# Swapping side chains on a nanobody against a bacterial Rieske protein

The target was a bacterial Rieske domain-containing protein, possibly just one domain of it. The site was an acidic loop with a tryptophan in its middle, and the binder was a nanobody (VHH).

Target sequence: MADTATGQWHAVMDVDDLWEGELESVDVEGTSVLLINLGGNQVMAYRNRCPHQDWPLQDGDLDGTTLTCAQHLWEFDVTSGRGVNPANCALVGYECKVDEDGTVQVRV

Starting nanobody: QVQLAESGGGLVQAGGSLRLSCAASGRGVIFYKMGWFRQAPGKERDFVAGINLITGKRYYADSVKGRFTITRDNYKNTLYLQMDSLKPEDTAVYYCKGKAYDLTLGEEVDVWGQGTLVTVSS

Folding the sequences together gives this model.
Amino acid sequence: MADTATGQWHAVMDVDDLWEGELESVDVEGTSVLLINLGGNQVMAYRNRCPHQDWPLQDGDLDGTTLTCAQHLWEFDVTSGRGVNPANCALVGYECKVDEDGTVQVRV
Amino acid sequence: QVQLAESGGGLVQAGGSLRLSCAASGRGVIFYKMGWFRQAPGKERDFVAGINLITGKRYYADSVKGRFTITRDNYKNTLYLQMDSLKPEDTAVYYCKGKAYDLTLGEEVDVWGQGTLVTVSS
């Protein structure tokens, strides 16, 4: 884990409430964070705004690991945050973990 | 006051099928998500399938996609899990879970059923 963040970890939800394949958003210190459960406690956290024109990503569609933004159908690989179509963009990622109690923790 | 009751579990041969039911009873709550979880012996509870009742979207764990189908009968207030092509690794206690707004308390509540055992023999 590259620790470039200086913030605190925030408990945001029970992992059982974030279903495999679901797109959820949470507020962490004023930042809207997109959470995605890929299964097996693999939870990803990204800024909940499309890099194109700030459309909320939670309104998009997730098919496997490809997230499609609802407004202009930009596509991202949510395992890496990299753009797929177009390829020259990326999501802003945040550090995320699931603790021993099953609580999703996010640091922004 | 609000209860979920599962039924339909049992012993089945690999390759077989079962249909689980989850009947919701009680008043004063509005369910907005309902789903199925399972817990195999010695393992943690895992998500199986769910329906977001606001959007109508259905979600499946990778391990059950193409084999399990979640549906809901809004008239009977019952959630179903059709399980086809069962494998021994599907052996578990299956739990129904609902997330609801309790209109009296003005807050969200989680409702779990008691569980129904599914055993898949090889």

Nothing was measured in the lab: the structures and binding effects are all computational predictions. Numbering runs sequentially along each chain rather than following an antibody scheme.

At the start, the binder's Lys33, Lys97 and Lys99 met the target's Asp17, with Lys33 also reaching target Glu22 and Glu24. Binder Phe47 and Tyr59 lay against target Trp19, and binder Phe37 against target Asp16. Each step was built on the running best and compared with it.

## 1. Gly35Ile

For this binder, Gly35Ile was predicted to hinder binding severely. Gly35, in CDR1, had only grazed the target's Trp19, and with isoleucine there was no reliable placement of the nanobody. Glycine has no side chain, so its contribution may have been the room it left.

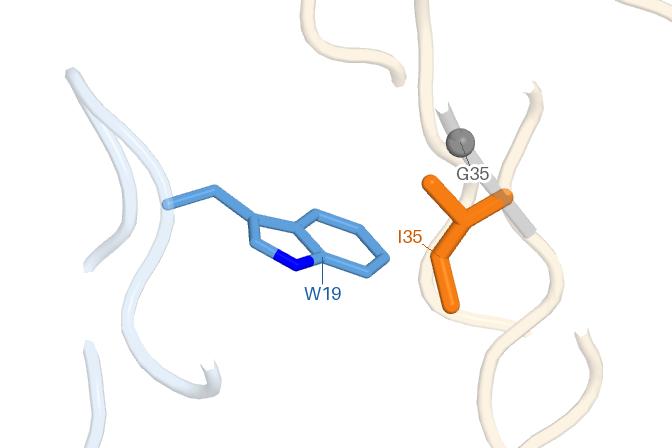
Gly35Ile beside target Trp19, with the old residue in gray, the new side chain in orange and the target in blue. Only one of the repeated predictions is pictured each time, with dashes for its possible hydrogen bonds; the description keeps to bonds found in a majority of the models.

## 2. Lys33Phe + Lys97Leu + Asp110Thr

Owing to Lys33Phe + Lys97Leu + Asp110Thr, the modelled complex weakened greatly and had no dependable geometry. Replacing Asp110 in CDR3 removed a negative charge near target Asp17, but the lysines took with them the salt bridges to target Asp17, Glu22 and Glu24. That loss plausibly outweighed any relief.

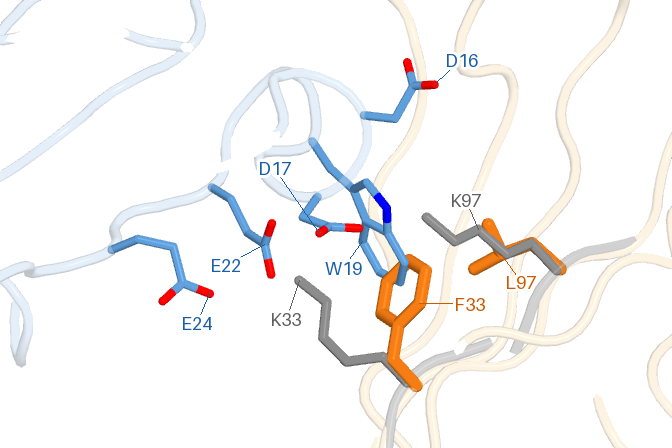
Lys33Phe and Lys97Leu, overlaid on the earlier pose, near target Asp17, Trp19, Glu22 and Glu24.

## 3. Gly35Ala + Gly50Ser + Lys99Arg

Grafting Gly35Ala + Gly50Ser + Lys99Arg onto the running best sharply loosened its predicted grip, leaving the docking uncertain. Both glycines had bordered target Trp19, while Lys99 in CDR3 had paired with target Asp17. Arginine kept the charge, so crowding at the glycines is a reasonable suspect, though no swap was isolated.

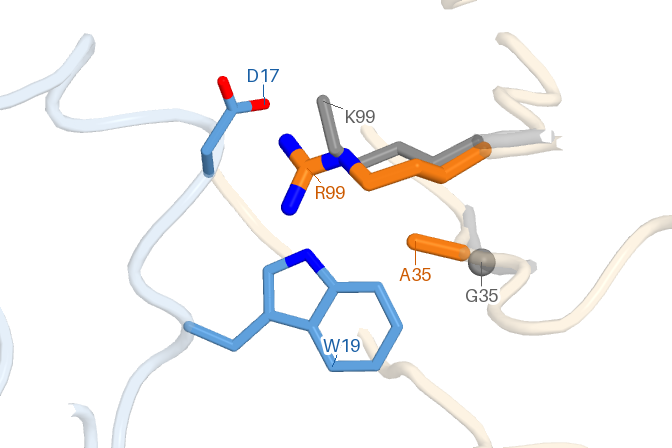
Lys99Arg and Gly35Ala, overlaid on the earlier pose, near target Asp17 and Trp19.

## 4. Lys33Met + Met34Ile + Lys99Phe

Lys33Met + Met34Ile + Lys99Phe badly hindered predicted binding, and no convincing complex emerged. Met34 had only brushed target Trp19, whereas the lysines had engaged the loop's acids. Methionine resembles lysine in length, but neither it nor phenylalanine can form a salt bridge.

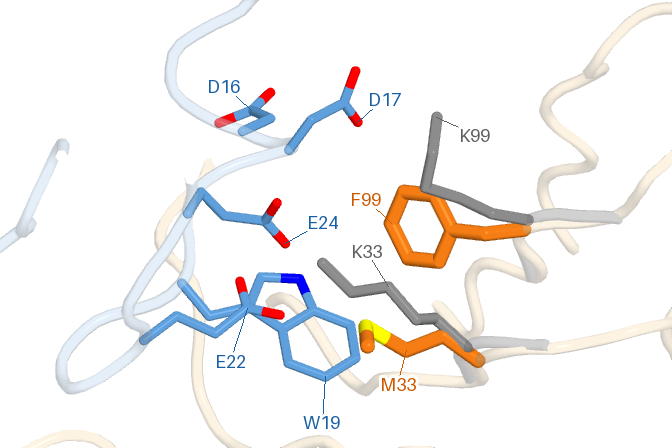
Lys33Met and Lys99Phe, overlaid on the earlier pose, near target Asp17, Trp19, Glu22 and Glu24.

## 5. Lys33Arg

Owing to Lys33Arg, the modelled complex strengthened, and this became the running best. Arginine kept this CDR1 position's contacts with the target: the hydrogen bond to the Asp17 backbone, the packing against Trp19 and the salt bridge to Glu22.

Its bridge to target Glu24 disappeared, as did that between binder Lys57 and target Asp61, while framework Trp112 settled against target Asp16. A better fit around the central loop may have mattered more than the outlying charge pairs.

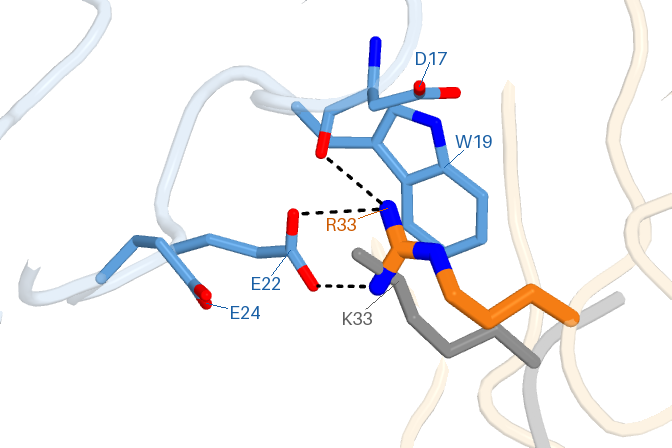
Lys33Arg with target Asp17, Trp19, Glu22 and Glu24.

## 6. Arg33Lys + Asn52Asp + Arg58Leu

Grafting Arg33Lys + Asn52Asp + Arg58Leu onto the running best left its computed grip about unchanged, and the swaps were not kept. Lysine made the same contacts as arginine, although binder Trp112 left target Asp16. In CDR2, position 52 still only skimmed target Trp19, and position 58 had no lasting contact before or after.

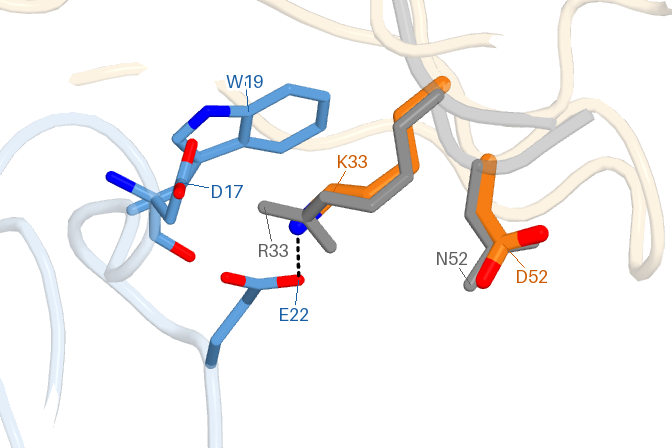
Arg33Lys and Asn52Asp with target Asp17, Trp19 and Glu22.

## 7. Arg33Lys + Gly50Ala + Tyr59Phe

For this binder, Arg33Lys + Gly50Ala + Tyr59Phe was predicted to hinder binding greatly, with no trustworthy pose. Lysine had already been tolerated at 33, and phenylalanine retained the ring that had covered target Trp19, Gly21 and Glu22. By inference, suspicion fell on the methyl group added at CDR2 position 50, beside the target's tryptophan.

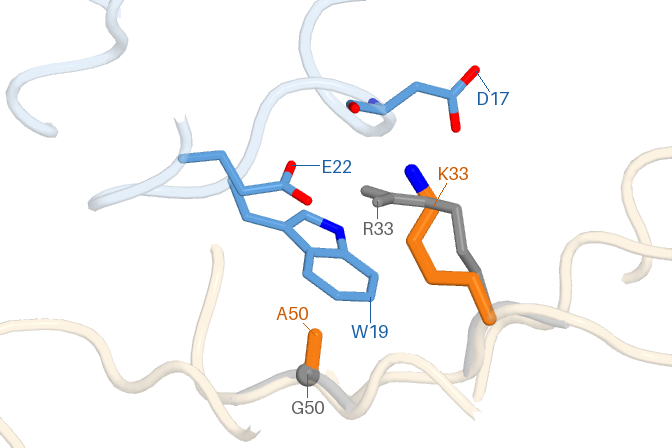
Arg33Lys and Gly50Ala, overlaid on the earlier pose, near target Asp17, Trp19 and Glu22.

## 8. Arg33Pro + Ile51Val + Tyr59Lys

With Arg33Pro + Ile51Val + Tyr59Lys, the modelled complex became far weaker and its arrangement doubtful. Ile51 had hardly met target Trp19. The likelier costs were the loss of Arg33's charge and hydrogen bond, proline's constraint on the backbone, and the removal of Tyr59's flat packing surface.

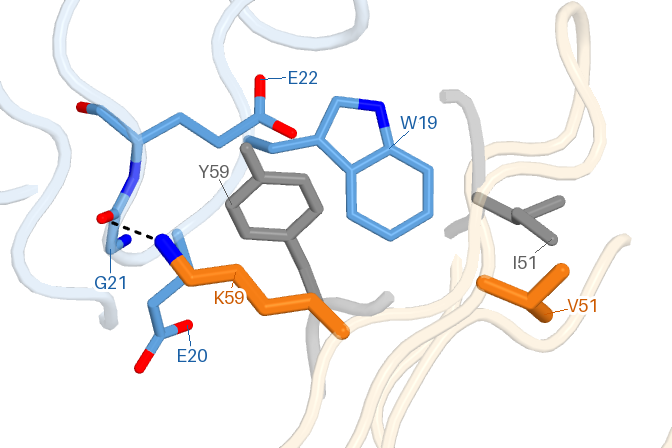
Tyr59Lys and Ile51Val with target Trp19, Glu20, Gly21 and Glu22.

## 9. Phe31Tyr + Arg33Lys + Thr104Ile

Adding Phe31Tyr + Arg33Lys + Thr104Ile to the running best loosened its predicted grip. Binder positions 31 and 104 had no steady contact with the target in either form. Lys33 regained target Glu24 while binder Trp112 lost target Asp16, partly undoing step 5. The same loss had been tolerated in step 6, so the contacts explain this only in part.

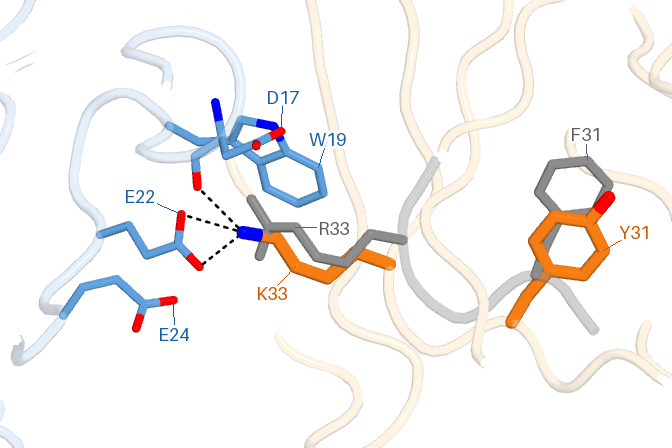
Arg33Lys and Phe31Tyr with target Asp17, Trp19, Glu22 and Glu24.

## 10. Lys97Tyr

For this binder, Lys97Tyr strongly hindered computed binding. The salt bridge from CDR3 to target Asp17 became a hydrogen bond, the new ring touched target Trp19, and binder Trp112 came off target Asp16. Losing the positive charge may also have left the repulsion between binder Asp110 and target Asp17 less well offset.

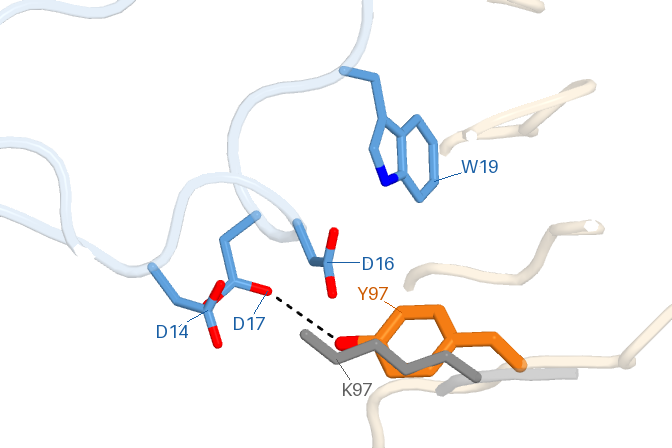
Lys97Tyr with target Asp14, Asp16, Asp17 and Trp19.

## 11. Gly50Tyr

Owing to Gly50Tyr, the predicted complex weakened drastically, and the nanobody could not be placed with confidence. Gly50 had made only glancing contact with target Trp19. A bulky ring here probably competed for the space the tryptophan occupied.

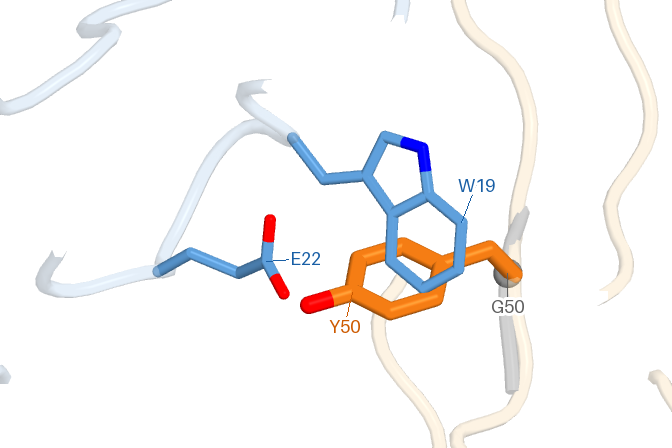
Gly50Tyr, overlaid on the earlier pose, near target Trp19 and Glu22.

## 12. Tyr59Asn

Grafting Tyr59Asn onto the running best greatly loosened its modelled grip and left no clear binding mode. This CDR2 tyrosine had lain across target Trp19, Gly21 and Glu22. A short polar amide presumably could not replace that broad surface.

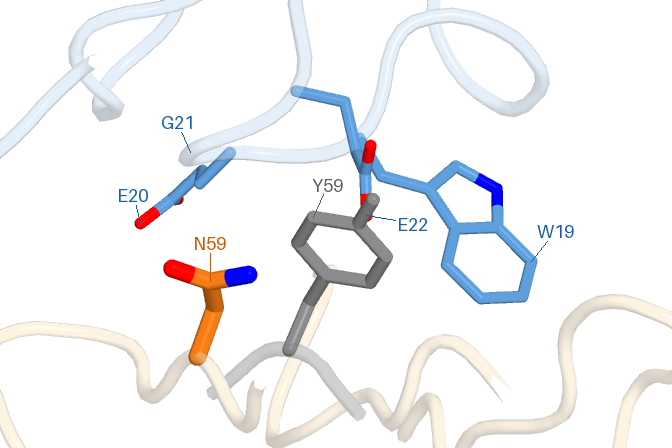
Tyr59Asn with target Trp19, Glu20, Gly21 and Glu22.

## 13. Tyr59Phe + Lys97Tyr + Asp110Ser

For this binder, Tyr59Phe + Lys97Tyr + Asp110Ser was predicted to help binding, and all three joined Arg33 in the running best. Phe59 still covered target Trp19, Gly21 and Glu22, so that packing needed no hydroxyl. Tyr97 hydrogen-bonded to target Asp17 in place of the salt bridge. Ser110 made no lasting contact, but removed a negative charge near that same aspartate.

Unlike in step 10, binder Trp112 stayed on target Asp16. One reading is that the lysine became dispensable once Asp110 was gone, although a contribution from Phe59 cannot be separated out.

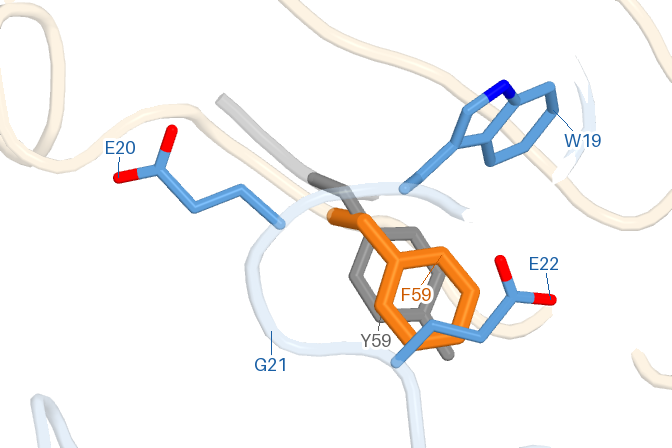
Tyr59Phe with target Trp19, Glu20, Gly21 and Glu22.

## 14. Arg33Tyr

Owing to Arg33Tyr, the computed complex weakened severely and lost its well-defined pose. Arginine had engaged the target's Asp17 backbone, Trp19 and Glu22 together. Tyrosine can pack and donate a hydrogen bond, so the missing ingredient was probably positive charge on a flexible chain.

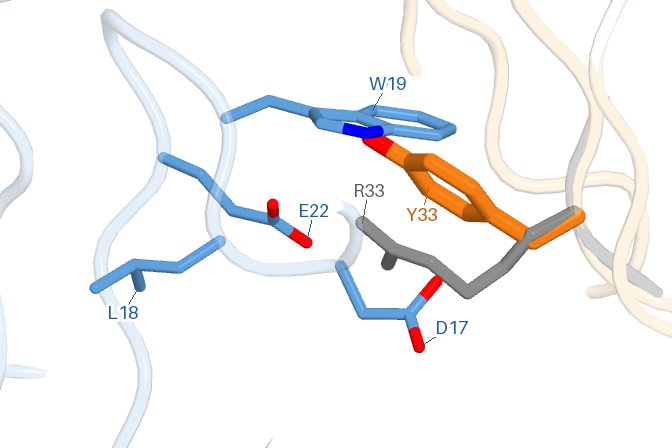
Arg33Tyr, overlaid on the earlier pose, near target Asp17, Leu18, Trp19 and Glu22.

## 15. Gly50Asp

Putting Gly50Asp onto the running best sharply loosened its predicted grip, with no credible docking. Aspartate added both bulk beside target Trp19 and negative charge near an acidic loop. Since neutral tyrosine had also fared poorly here, crowding is the simpler explanation.

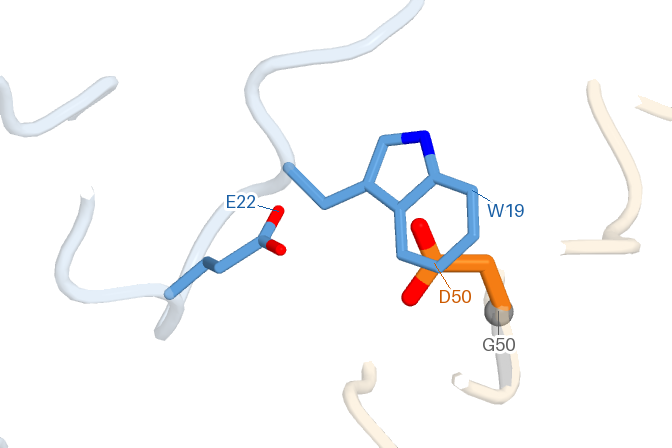
Gly50Asp, overlaid on the earlier pose, near target Trp19 and Glu22.

## 16. Arg33His + Asn52Tyr + Phe59Asn

Arg33His + Asn52Tyr + Phe59Asn greatly hindered modelled binding and left the interface unresolved. Histidine, shorter and mostly neutral, is a poor stand-in for arginine opposite target Glu22, and asparagine at 59 had already been costly alone. Those swaps obscured whatever Tyr52 did near target Trp19.

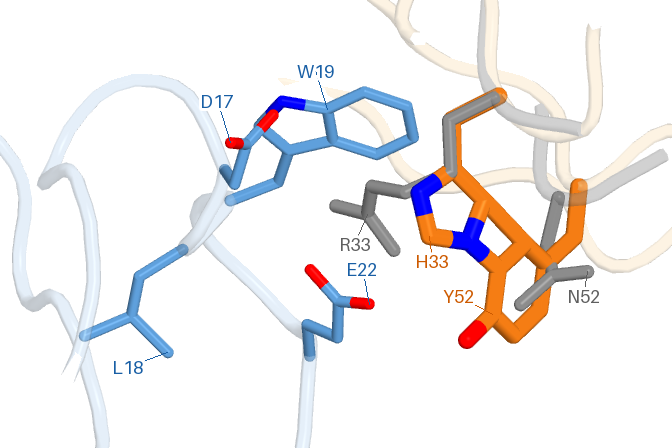
Arg33His and Asn52Tyr, overlaid on the earlier pose, near target Asp17, Leu18, Trp19 and Glu22.

## 17. Arg33Glu + Phe59Trp + Lys99Asp

With Arg33Glu + Phe59Trp + Lys99Asp, the predicted complex weakened drastically and had no reliable structure. The binder's partners for target Glu22 and Asp17 became acids themselves, likely turning attraction into repulsion. The larger ring at 59 could not be judged separately.

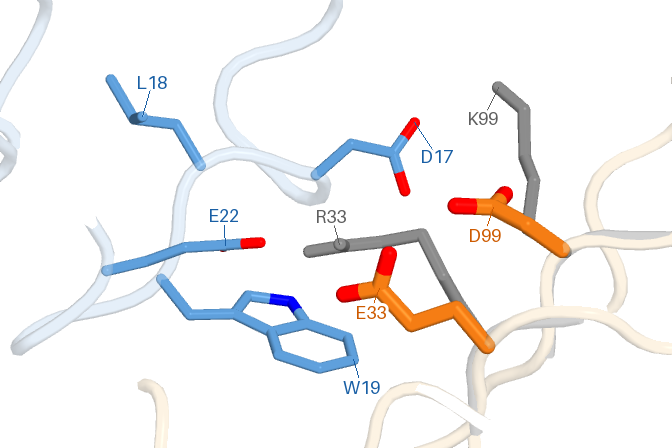
Arg33Glu and Lys99Asp, overlaid on the earlier pose, near target Asp17, Leu18, Trp19 and Glu22.

## 18. Gly50Val

Grafting Gly50Val onto the running best greatly loosened its computed grip, leaving its placement uncertain. A hydrophobic side chain might seem a good neighbour for target Trp19, but aromatic, acidic and aliphatic replacements had now each been costly alone. That pointed to a lack of space.

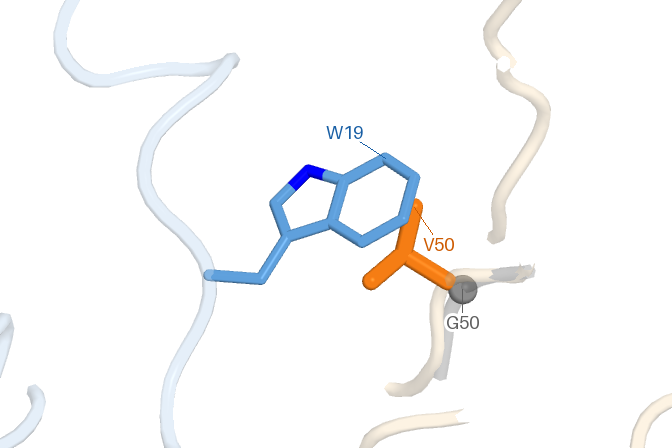
Gly50Val, overlaid on the earlier pose, near target Trp19.

## 19. Asn52Leu

For this binder, Asn52Leu was predicted to help binding, and it was kept. Where asparagine had merely brushed target Trp19, leucine nestled against it, and binder Arg33 gained packing with target Asp17. This part of CDR2 apparently had room for a nonpolar side chain, which suits an indole ring better than an amide does.

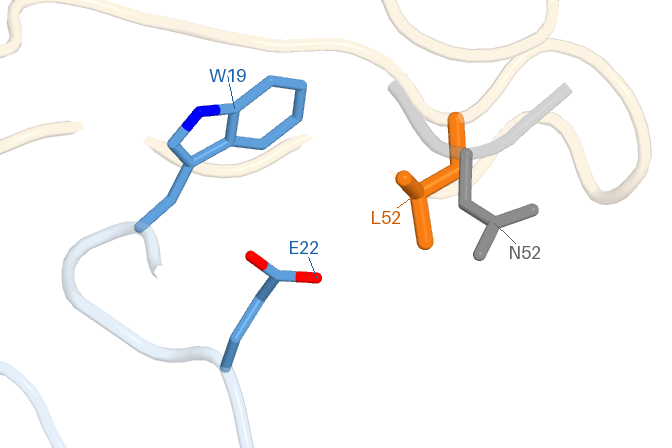
Asn52Leu with target Trp19 and Glu22.

## The final design and what the target wants

The overall best came from step 19 and carried Lys33Arg + Asn52Leu + Tyr59Phe + Lys97Tyr + Asp110Ser. It was predicted to bind far better than the start, with a confidently modelled interface.

Final nanobody: QVQLAESGGGLVQAGGSLRLSCAASGRGVIFYRMGWFRQAPGKERDFVAGILLITGKRFYADSVKGRFTITRDNYKNTLYLQMDSLKPEDTAVYYCYGKAYDLTLGEEVSVWGQGTLVTVSS

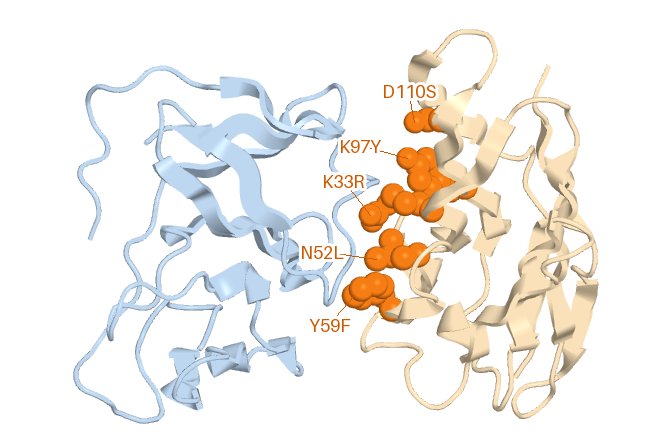
The whole final complex, with the target in pale blue, the binder in pale orange and the side chains that differ from the start as orange spheres.

The predictions favor a nonpolar lining around the target's Trp19, built from binder Phe47, Leu52 and a phenylalanine or tyrosine at 59. They also favor glycine at binder positions 35 and 50, probably to leave room. Every variant with a side chain at either position fared much worse, although alanine and serine appeared only alongside other swaps.

For the target's Asp17 and Glu22, the predictions favor long, positive side chains on the binder: arginine at 33, with lysine a workable second, and lysine at 99, which was never swapped alone. Tyrosine at binder position 97 was favored only together with Phe59 and Ser110. The framework contributed too, with Phe37, Arg45 and Trp112 meeting target Asp16, and Asp62 making a backbone hydrogen bond to target Glu20.

On these predictions, the things to avoid in the binder are filling the space at 35 or 50, losing the ring at 59, making 33 or 99 neutral or acidic, and removing the charge at 97 while Asp110 remains near the target's acidic loop.